# Side-chain replacements in a nanobody against a plasmid stabilization protein

The target, a plasmid stabilization system protein from Pseudonocardiaceae: MGYTLDVDPDARAQIRALPPEGAIALVEAFEVLSLVPERGEPANARNPTGGLYHLPFGDGRGLITYLLLTTQGRVDVLVVTRVSFEQHPVA

The starting nanobody: QVQLVESGGGLVQAGGSLRLSCAASGSIDGLSIEGWYRQAPGKQRELVAAIYRDNGGFYADSVKGRFTISRDNAKNTVYLQMNSLKPGDTAVYYCNLLQISRRAADDYWGQGTQVTVSS

In silico complex, binder last:
Amino acid sequence: MGYTLDVDPDARAQIRALPPEGAIALVEAFEVLSLVPERGEPANARNPTGGLYHLPFGDGRGLITYLLLTTQGRVDVLVVTRVSFEQHPVA
Amino acid sequence: QVQLVESGGGLVQAGGSLRLSCAASGSIDGLSIEGWYRQAPGKQRELVAAIYRDNGGFYADSVKGRFTISRDNAKNTVYLQMNSLKPGDTAVYYCNLLQISRRAADDYWGQGTQVTVSS
Repeated sequence: MGYTLDVDPDARAQIRALPPEGAIALVEAFEVLSLVPERGEPANARNPTGGLYHLPFGDGRGLITYLLLTTQGRVDVLVVTRVSFEQHPVA
Repeated sequence: QVQLVESGGGLVQAGGSLRLSCAASGSIDGLSIEGWYRQAPGKQRELVAAIYRDNGGFYADSVKGRFTISRDNAKNTVYLQMNSLKPGDTAVYYCNLLQISRRAADDYWGQGTQVTVSS
């Protein structure tokens, strides 16, 4: 049983702007969100039932902010923030 | 809904070549990230090559210079040309498509095609 992912238009624009290495790292991250979104970090550790979470991706060089809607079986991806991604040399 | 059908796997001698195909059926709309992954027995699945938009190409270090990913938009098909194959390339190869449409993200995987490289 997996979660349906809804992607906010602002998050989609942020994904579009990622370099290829960053965009490719989202494949694994979105699998986590669709299967086990509870593995993310609650946005407020003192109120973890608030439903807002962060998931680091790309070895911590990016961060997904999302809303976990457990009763609806849905994850709303709200923000995709890049910290740093480099273009790798072609061999 | 999208379905991915892989083809082109098989048994090949070291130094040989294979071309894998991943044909996508169904409606593909929006931003997509497409790639090939492989999994050898007892190992974790690893990225081989990926293509992102019209300018993206990414390769694992172990295949750079030997493998080429390409896309035929008219056929909705992604190819992996594998040259100078080595026994270490033996694995099940999976194609993947992550589609990010206006309000949805959908992740599709093929069933896998076996590539075996004999020495």

The site comprised a target strand (Leu5 to Val7) and helical stretches bearing nonpolar Ile15, Ala23, Ile24, Val27 and Phe30 among charged Arg12, Arg16, Glu21 and Glu31. The binder met it with all three complementarity-determining regions (CDRs) and part of its framework. Numbering is sequential along each chain and follows no antibody scheme.

All structures and outcomes here were computed predictions, untested by experiment.

## 1. L31I/L98I/S101A/R102Y

Introduced into the starting binder, L31I/L98I/S101A/R102Y was a large setback for predicted binding. Binder Leu31 had rested against target Arg12, Ile15 and Arg16, and binder Leu98 against target Leu26, Val27 and Phe30; the other two positions made only glancing contact. Isoleucine branches nearer the backbone and may have fitted poorly, but no reliable complex emerged to show this.

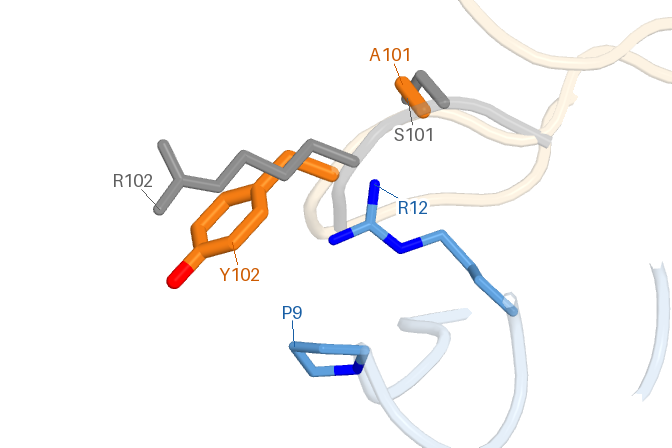
R102Y and S101A near target Pro9 and Arg12, with old side chains gray, new ones orange and target residues blue. In every panel, a dashed line is a polar contact in that particular model; the text counts only contacts that most of the models share.

## 2. A50I/F58L/I100Y/R103H

With A50I/F58L/I100Y/R103H present, the binder's modelled hold loosened greatly, and its placement became uncertain. Binder Ala50 and Phe58 had covered target Ile24, while binder Ile100 reached target Val7, Arg12, Ile15 and Phe30. Histidine, short and mostly neutral, probably could not keep binder Arg103's salt bridge to target Asp6.

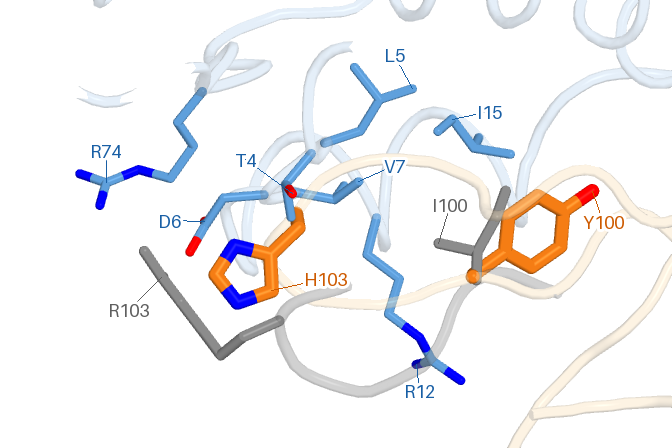
I100Y and R103H overlaid on the earlier pose, near target Asp6, Val7, Arg12 and Ile15.

## 3. G30D/L31D/Y52E/R53S

For G30D/L31D/Y52E/R53S, binding was expected to fall far below the start. Binder Tyr52 had hydrogen-bonded to the backbone of target Ile15 and Arg16 and lain against Pro20 and Ala23. Added acids might attract the target's arginines, but perhaps cost too much nonpolar packing. No dependable pose resulted.

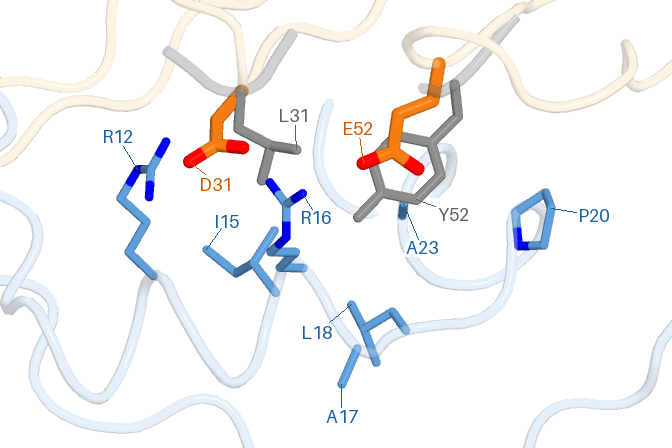
Y52E and L31D overlaid on the earlier pose, near target Arg12, Ile15, Arg16 and Pro20.

## 4. F58T

F58T gave much weaker computed binding. In CDR2, Phe58 had leaned on target Glu21 and Ile24. Small, branched threonine may have supplied too little contact in this background, though the mutant could not be placed with confidence.

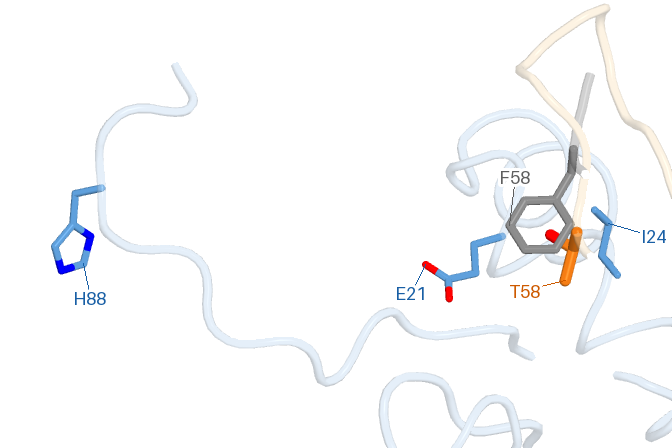
F58T near target Glu21 and Ile24.

## 5. R53D

The R53D mutant was predicted to associate about as readily as the start, and was not kept. Binder Arg53 had touched target Arg16 and hydrogen-bonded to its backbone, whereas aspartate made no lasting contact. Those interactions apparently contributed little overall.

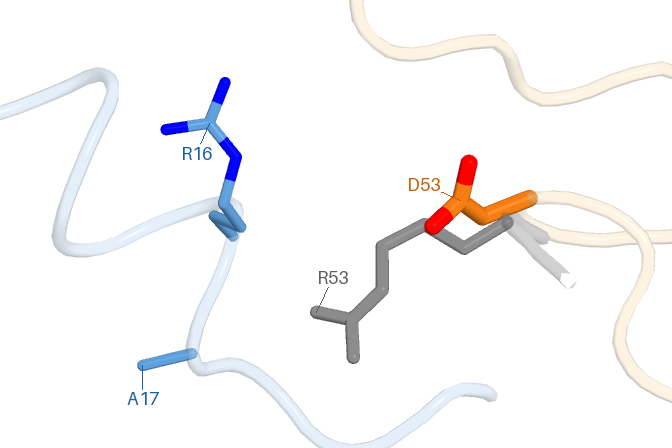
R53D near target Arg16 and Ala17.

## 6. L31I/R53T/N96I/D107R

L31I/R53T/N96I/D107R yielded a looser binder in the prediction. Binder Asp107 had sat near the like charge of target Glu31, so arginine offered a possible attraction. However, the other replacements altered residues facing target Ile15, Arg16 and Val27, and without a trustworthy pose the cause stayed unclear.

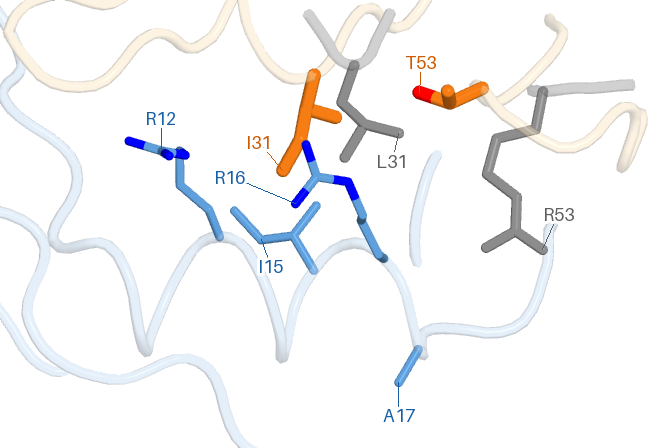
L31I and R53T near target Arg12, Ile15 and Arg16.

## 7. L31G/I100G/A105V/D107N

Introducing L31G/I100G/A105V/D107N was a severe setback for predicted binding, leaving no settled pose. The glycines removed two side chains that had covered target Ile15, and probably made the loops more flexible. Valine may also have crowded the spot where binder Ala105 met target Leu5 and Phe30.

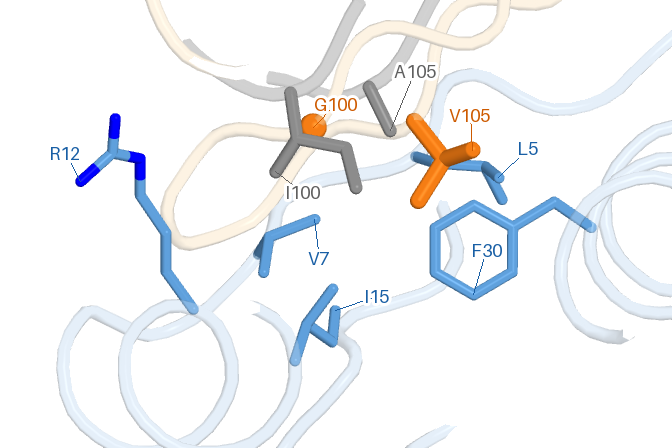
I100G and A105V overlaid on the earlier pose, near target Leu5, Ile15 and Phe30.

## 8. I100F

With I100F present, the binder's hold was predicted to tighten greatly. In CDR3, phenylalanine kept isoleucine's backbone hydrogen bond to target Arg12 and its contact with Ile15 and Phe30, while giving up packing against Val7 and Arg12. The larger aromatic ring plausibly filled the nonpolar space by target Ile15 and Phe30 better. This mutant became the best design so far.

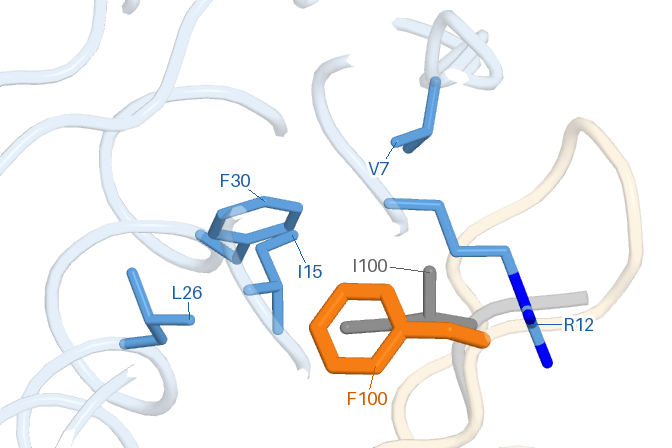
I100F near target Val7, Arg12, Ile15 and Phe30.

## 9. G56R

Once G56R was added, binding was expected to decrease relative to the I100F design. Binder Gly56 had no persistent partner; arginine hydrogen-bonded to the backbone of target Arg16. The pose shifted, gaining contacts with target Leu18 and Pro20, but binder Ile33 left target Ala23 and Ile24, and binder Arg45 lost its salt bridge to target Glu31. The losses seemingly outweighed the gains.

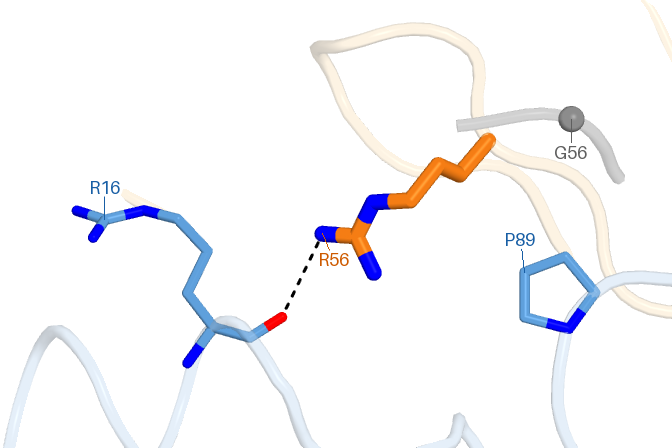
G56R near target Arg16 and Pro89, with the old binder overlaid on the new pose.

## 10. A50E/Y52W/F58Q/D107R

Computed binding for A50E/Y52W/F58Q/D107R was far weaker, with no convincing arrangement of the complex. Binder Ala50 and Phe58 gave way to charged and polar groups, which may have suited target Ile24 poorly. Tryptophan might also have been too bulky beside target Pro20 and Ala23.

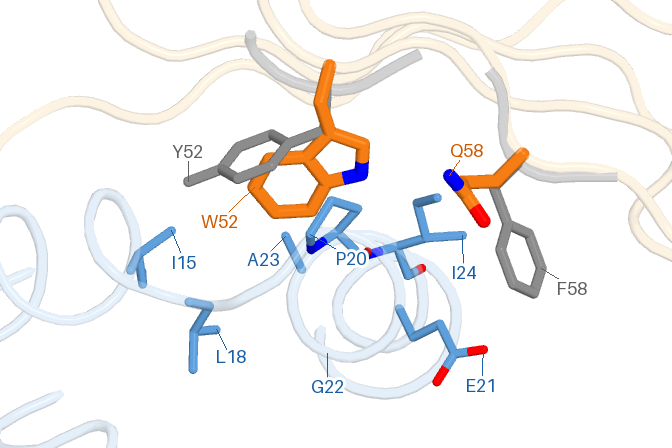
Y52W and F58Q overlaid on the earlier pose, near target Pro20, Glu21, Ala23 and Ile24.

## 11. Y52F/R53S/F58D/D107F

The Y52F/R53S/F58D/D107F mutant was predicted to associate more readily than the I100F design. Binder Phe52 lacked tyrosine's hydrogen bonds but lay across target Ile15, Arg16, Pro20 and Ala23. Binder Phe107 traded a likely repulsion from target Glu31 for packing against Val27, Phe30 and Glu31, and binder Ala105 gained a backbone hydrogen bond with target Leu5.

Binder Ser53 made no stable contact, and Asp58 touched only target Glu21. Losing the ring at 58 was thus tolerable here, unlike in F58T, perhaps because other contacts compensated. No single replacement could be credited, and all four were carried forward.

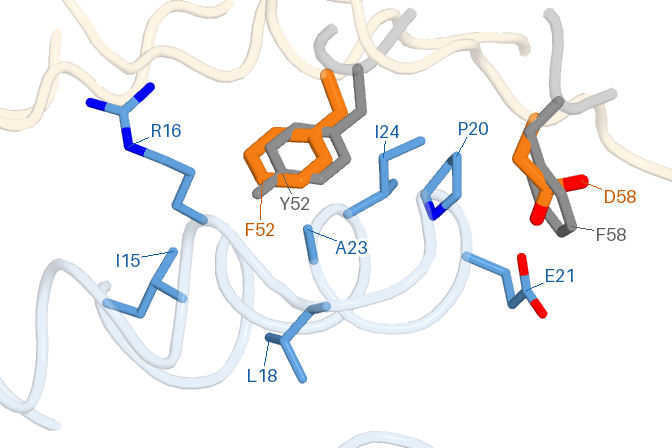
Y52F and F58D near target Ile15, Pro20, Glu21 and Ile24.

## 12. L31T/I33L/G57E/R103W

Applied to this new design, L31T/I33L/G57E/R103W yielded a far looser predicted binder of uncertain placement. Tryptophan could not reproduce binder Arg103's salt bridge to target Asp6. The CDR1 replacements may also have disturbed packing on target Ile15, Ala23, Ile24 and Val27.

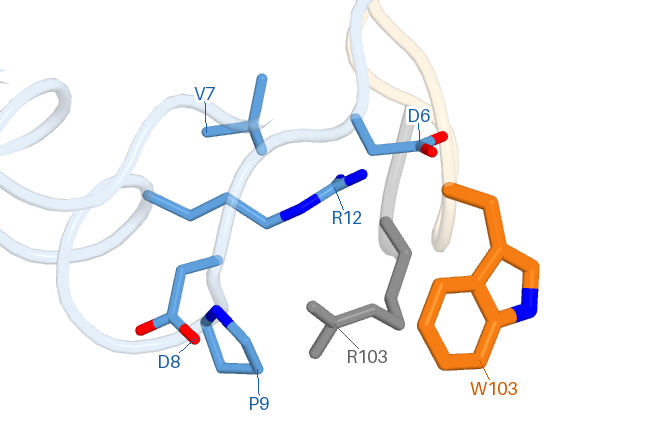
R103W near target Asp6, Val7 and Pro9.

## 13. F100V/R102P/A104D/F107Y

F100V/R102P/A104D/F107Y was a major setback for modelled binding. Valine removed the ring that had met target Ile15 and Phe30, while proline may have distorted CDR3 beside the target strand. With no credible pose, both explanations remained tentative.

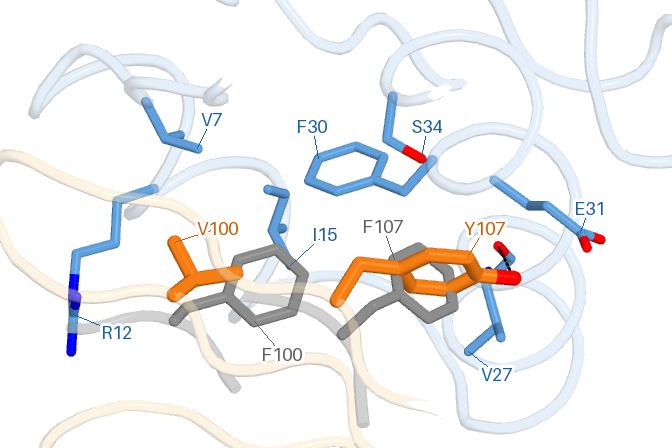
F107Y and F100V near target Ile15, Val27, Phe30 and Glu31.

## 14. L31E/A50F/N55E/G56M

With L31E/A50F/N55E/G56M, the predicted hold loosened sharply. Binder Glu31 formed salt bridges with target Arg12 and Arg16 but lost leucine's contact with Ile15. Binder Phe50 still touched target Ile24, yet binder Ile33, Tyr37 and Phe52 lost target Ile24, Val27 and Ile15, respectively. New charge pairs apparently did not repay the lost nonpolar packing.

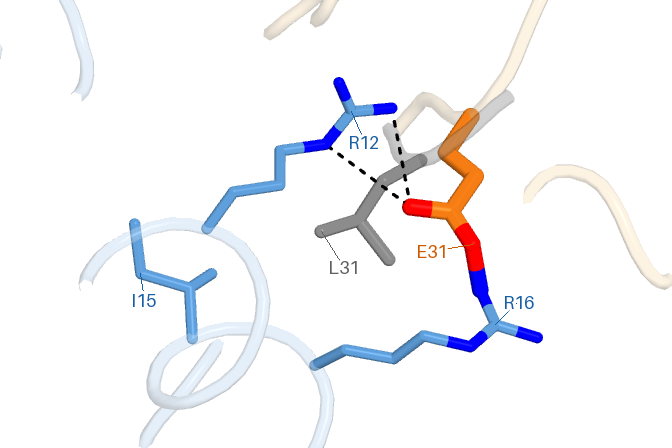
L31E near target Arg12, Ile15 and Arg16.

## 15. F107N

For F107N, binding was expected to stay about level with the best design so far. The ring's packing on target Val27, Phe30 and Glu31 gave way to a hydrogen bond with the Val27 backbone, and binder Trp109 gained contact with that valine. Either neutral side chain seemed adequate, and Phe107 stayed.

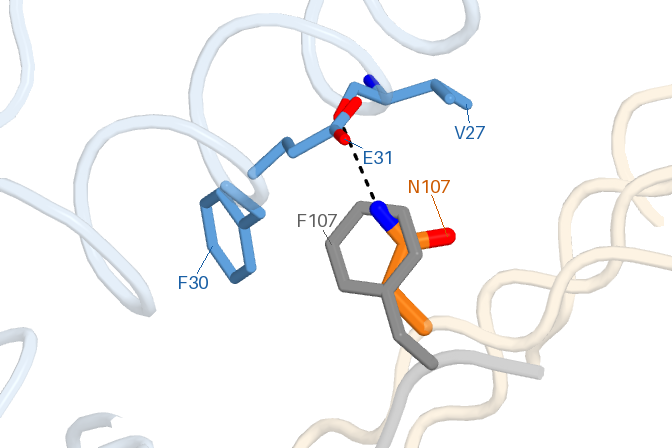
F107N near target Val27, Phe30 and Glu31.

## 16. L31K/I51R/F52L/G57S

The L31K/I51R/F52L/G57S mutant was predicted to associate far less readily. Binder Lys31 brought positive charge beside target Arg16, binder Leu52 reached target Ile24 but no longer Ile15 or Arg16, and binder Phe100 lost its backbone hydrogen bond to target Arg12. Positions 51 and 57 still made little or no contact. Repulsion and poorer cover of target Ile15 may both have contributed.

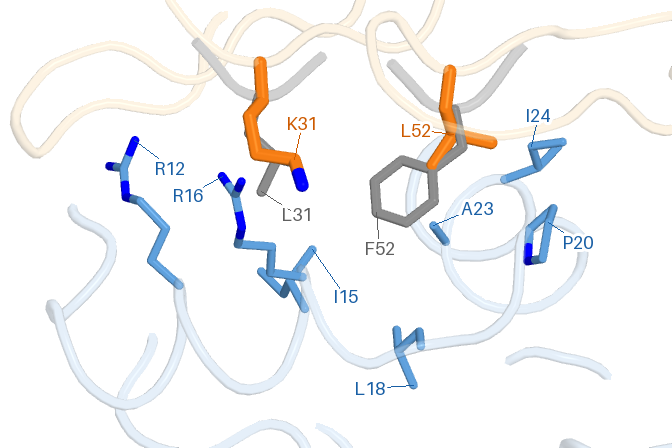
F52L and L31K near target Ile15, Arg16, Pro20 and Ile24.

## 17. I33V

I33V yielded a binder predicted to be roughly equivalent to the best design so far, and was not adopted. Valine kept isoleucine's contacts with target Ala23, Ile24 and Val27, suggesting that the extra carbon was dispensable.

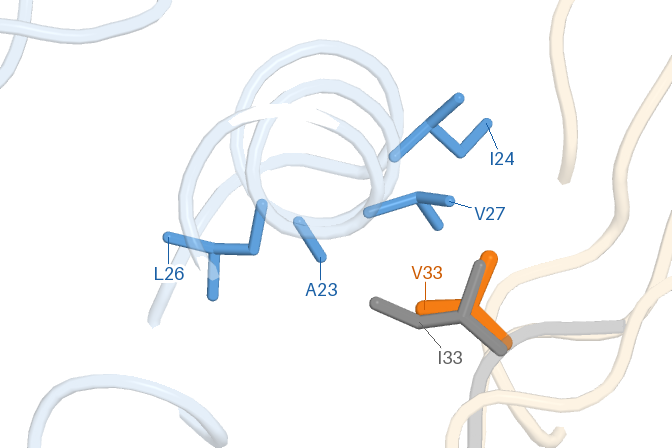
I33V near target Ala23, Ile24 and Val27.

## 18. A105G

Introducing A105G was a large setback for predicted binding. Glycine preserved the backbone hydrogen bond with target Leu5 but lost alanine's packing against Leu5 and Phe30. Binder Asp58 also left target Glu21, and binder Ser101 lost its backbone hydrogen bond to target Arg12. Alanine's methyl group probably both filled a small hollow and steadied CDR3.

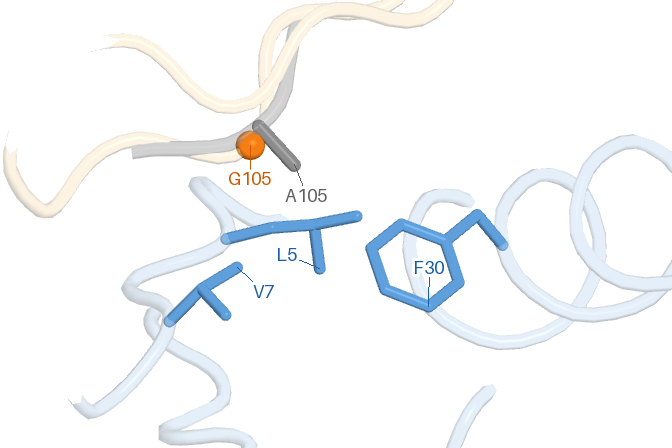
A105G near target Leu5, Val7 and Phe30.

## The final design and what the target wants

The best design overall, predicted to bind far better than the start, carried Y52F/R53S/F58D/I100F/D107F: QVQLVESGGGLVQAGGSLRLSCAASGSIDGLSIEGWYRQAPGKQRELVAAIFSDNGGDYADSVKGRFTISRDNAKNTVYLQMNSLKPGDTAVYYCNLLQFSRRAADFYWGQGTQVTVSS

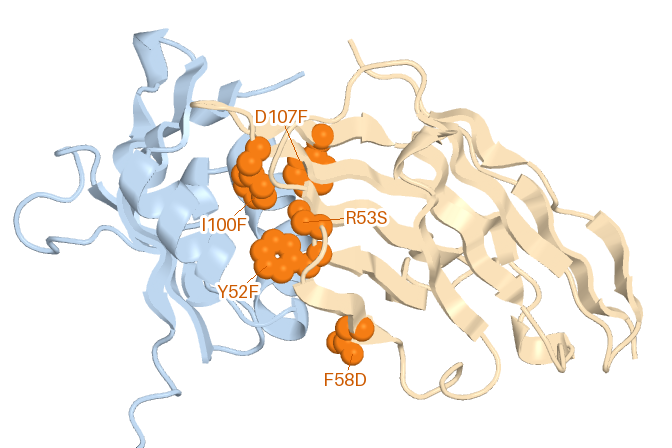
The final complex, with target pale blue, binder pale orange and side chains differing from the start as orange spheres.

The predictions favored close nonpolar cover of target Leu5, Ile15, Ala23, Ile24, Val27 and Phe30. On the binder, the clearest evidence supported phenylalanine at 100 and alanine at 105. Leu31, Ala50, Phe52 and Leu98 extended that cover, and Arg45 and Arg103 paired with target Glu31 and Asp6, though none was tested alone.

Binder position 33 accepted isoleucine or valine, 107 accepted phenylalanine or asparagine, and 53 tolerated charge reversal. Position 58 called for caution, since threonine alone fared badly while aspartate passed in company. The predictions argued against stripping side chains from the CDR3 anchors, and against gaining polar contacts at the expense of packing. More tentatively, they disfavored either charge at binder position 31.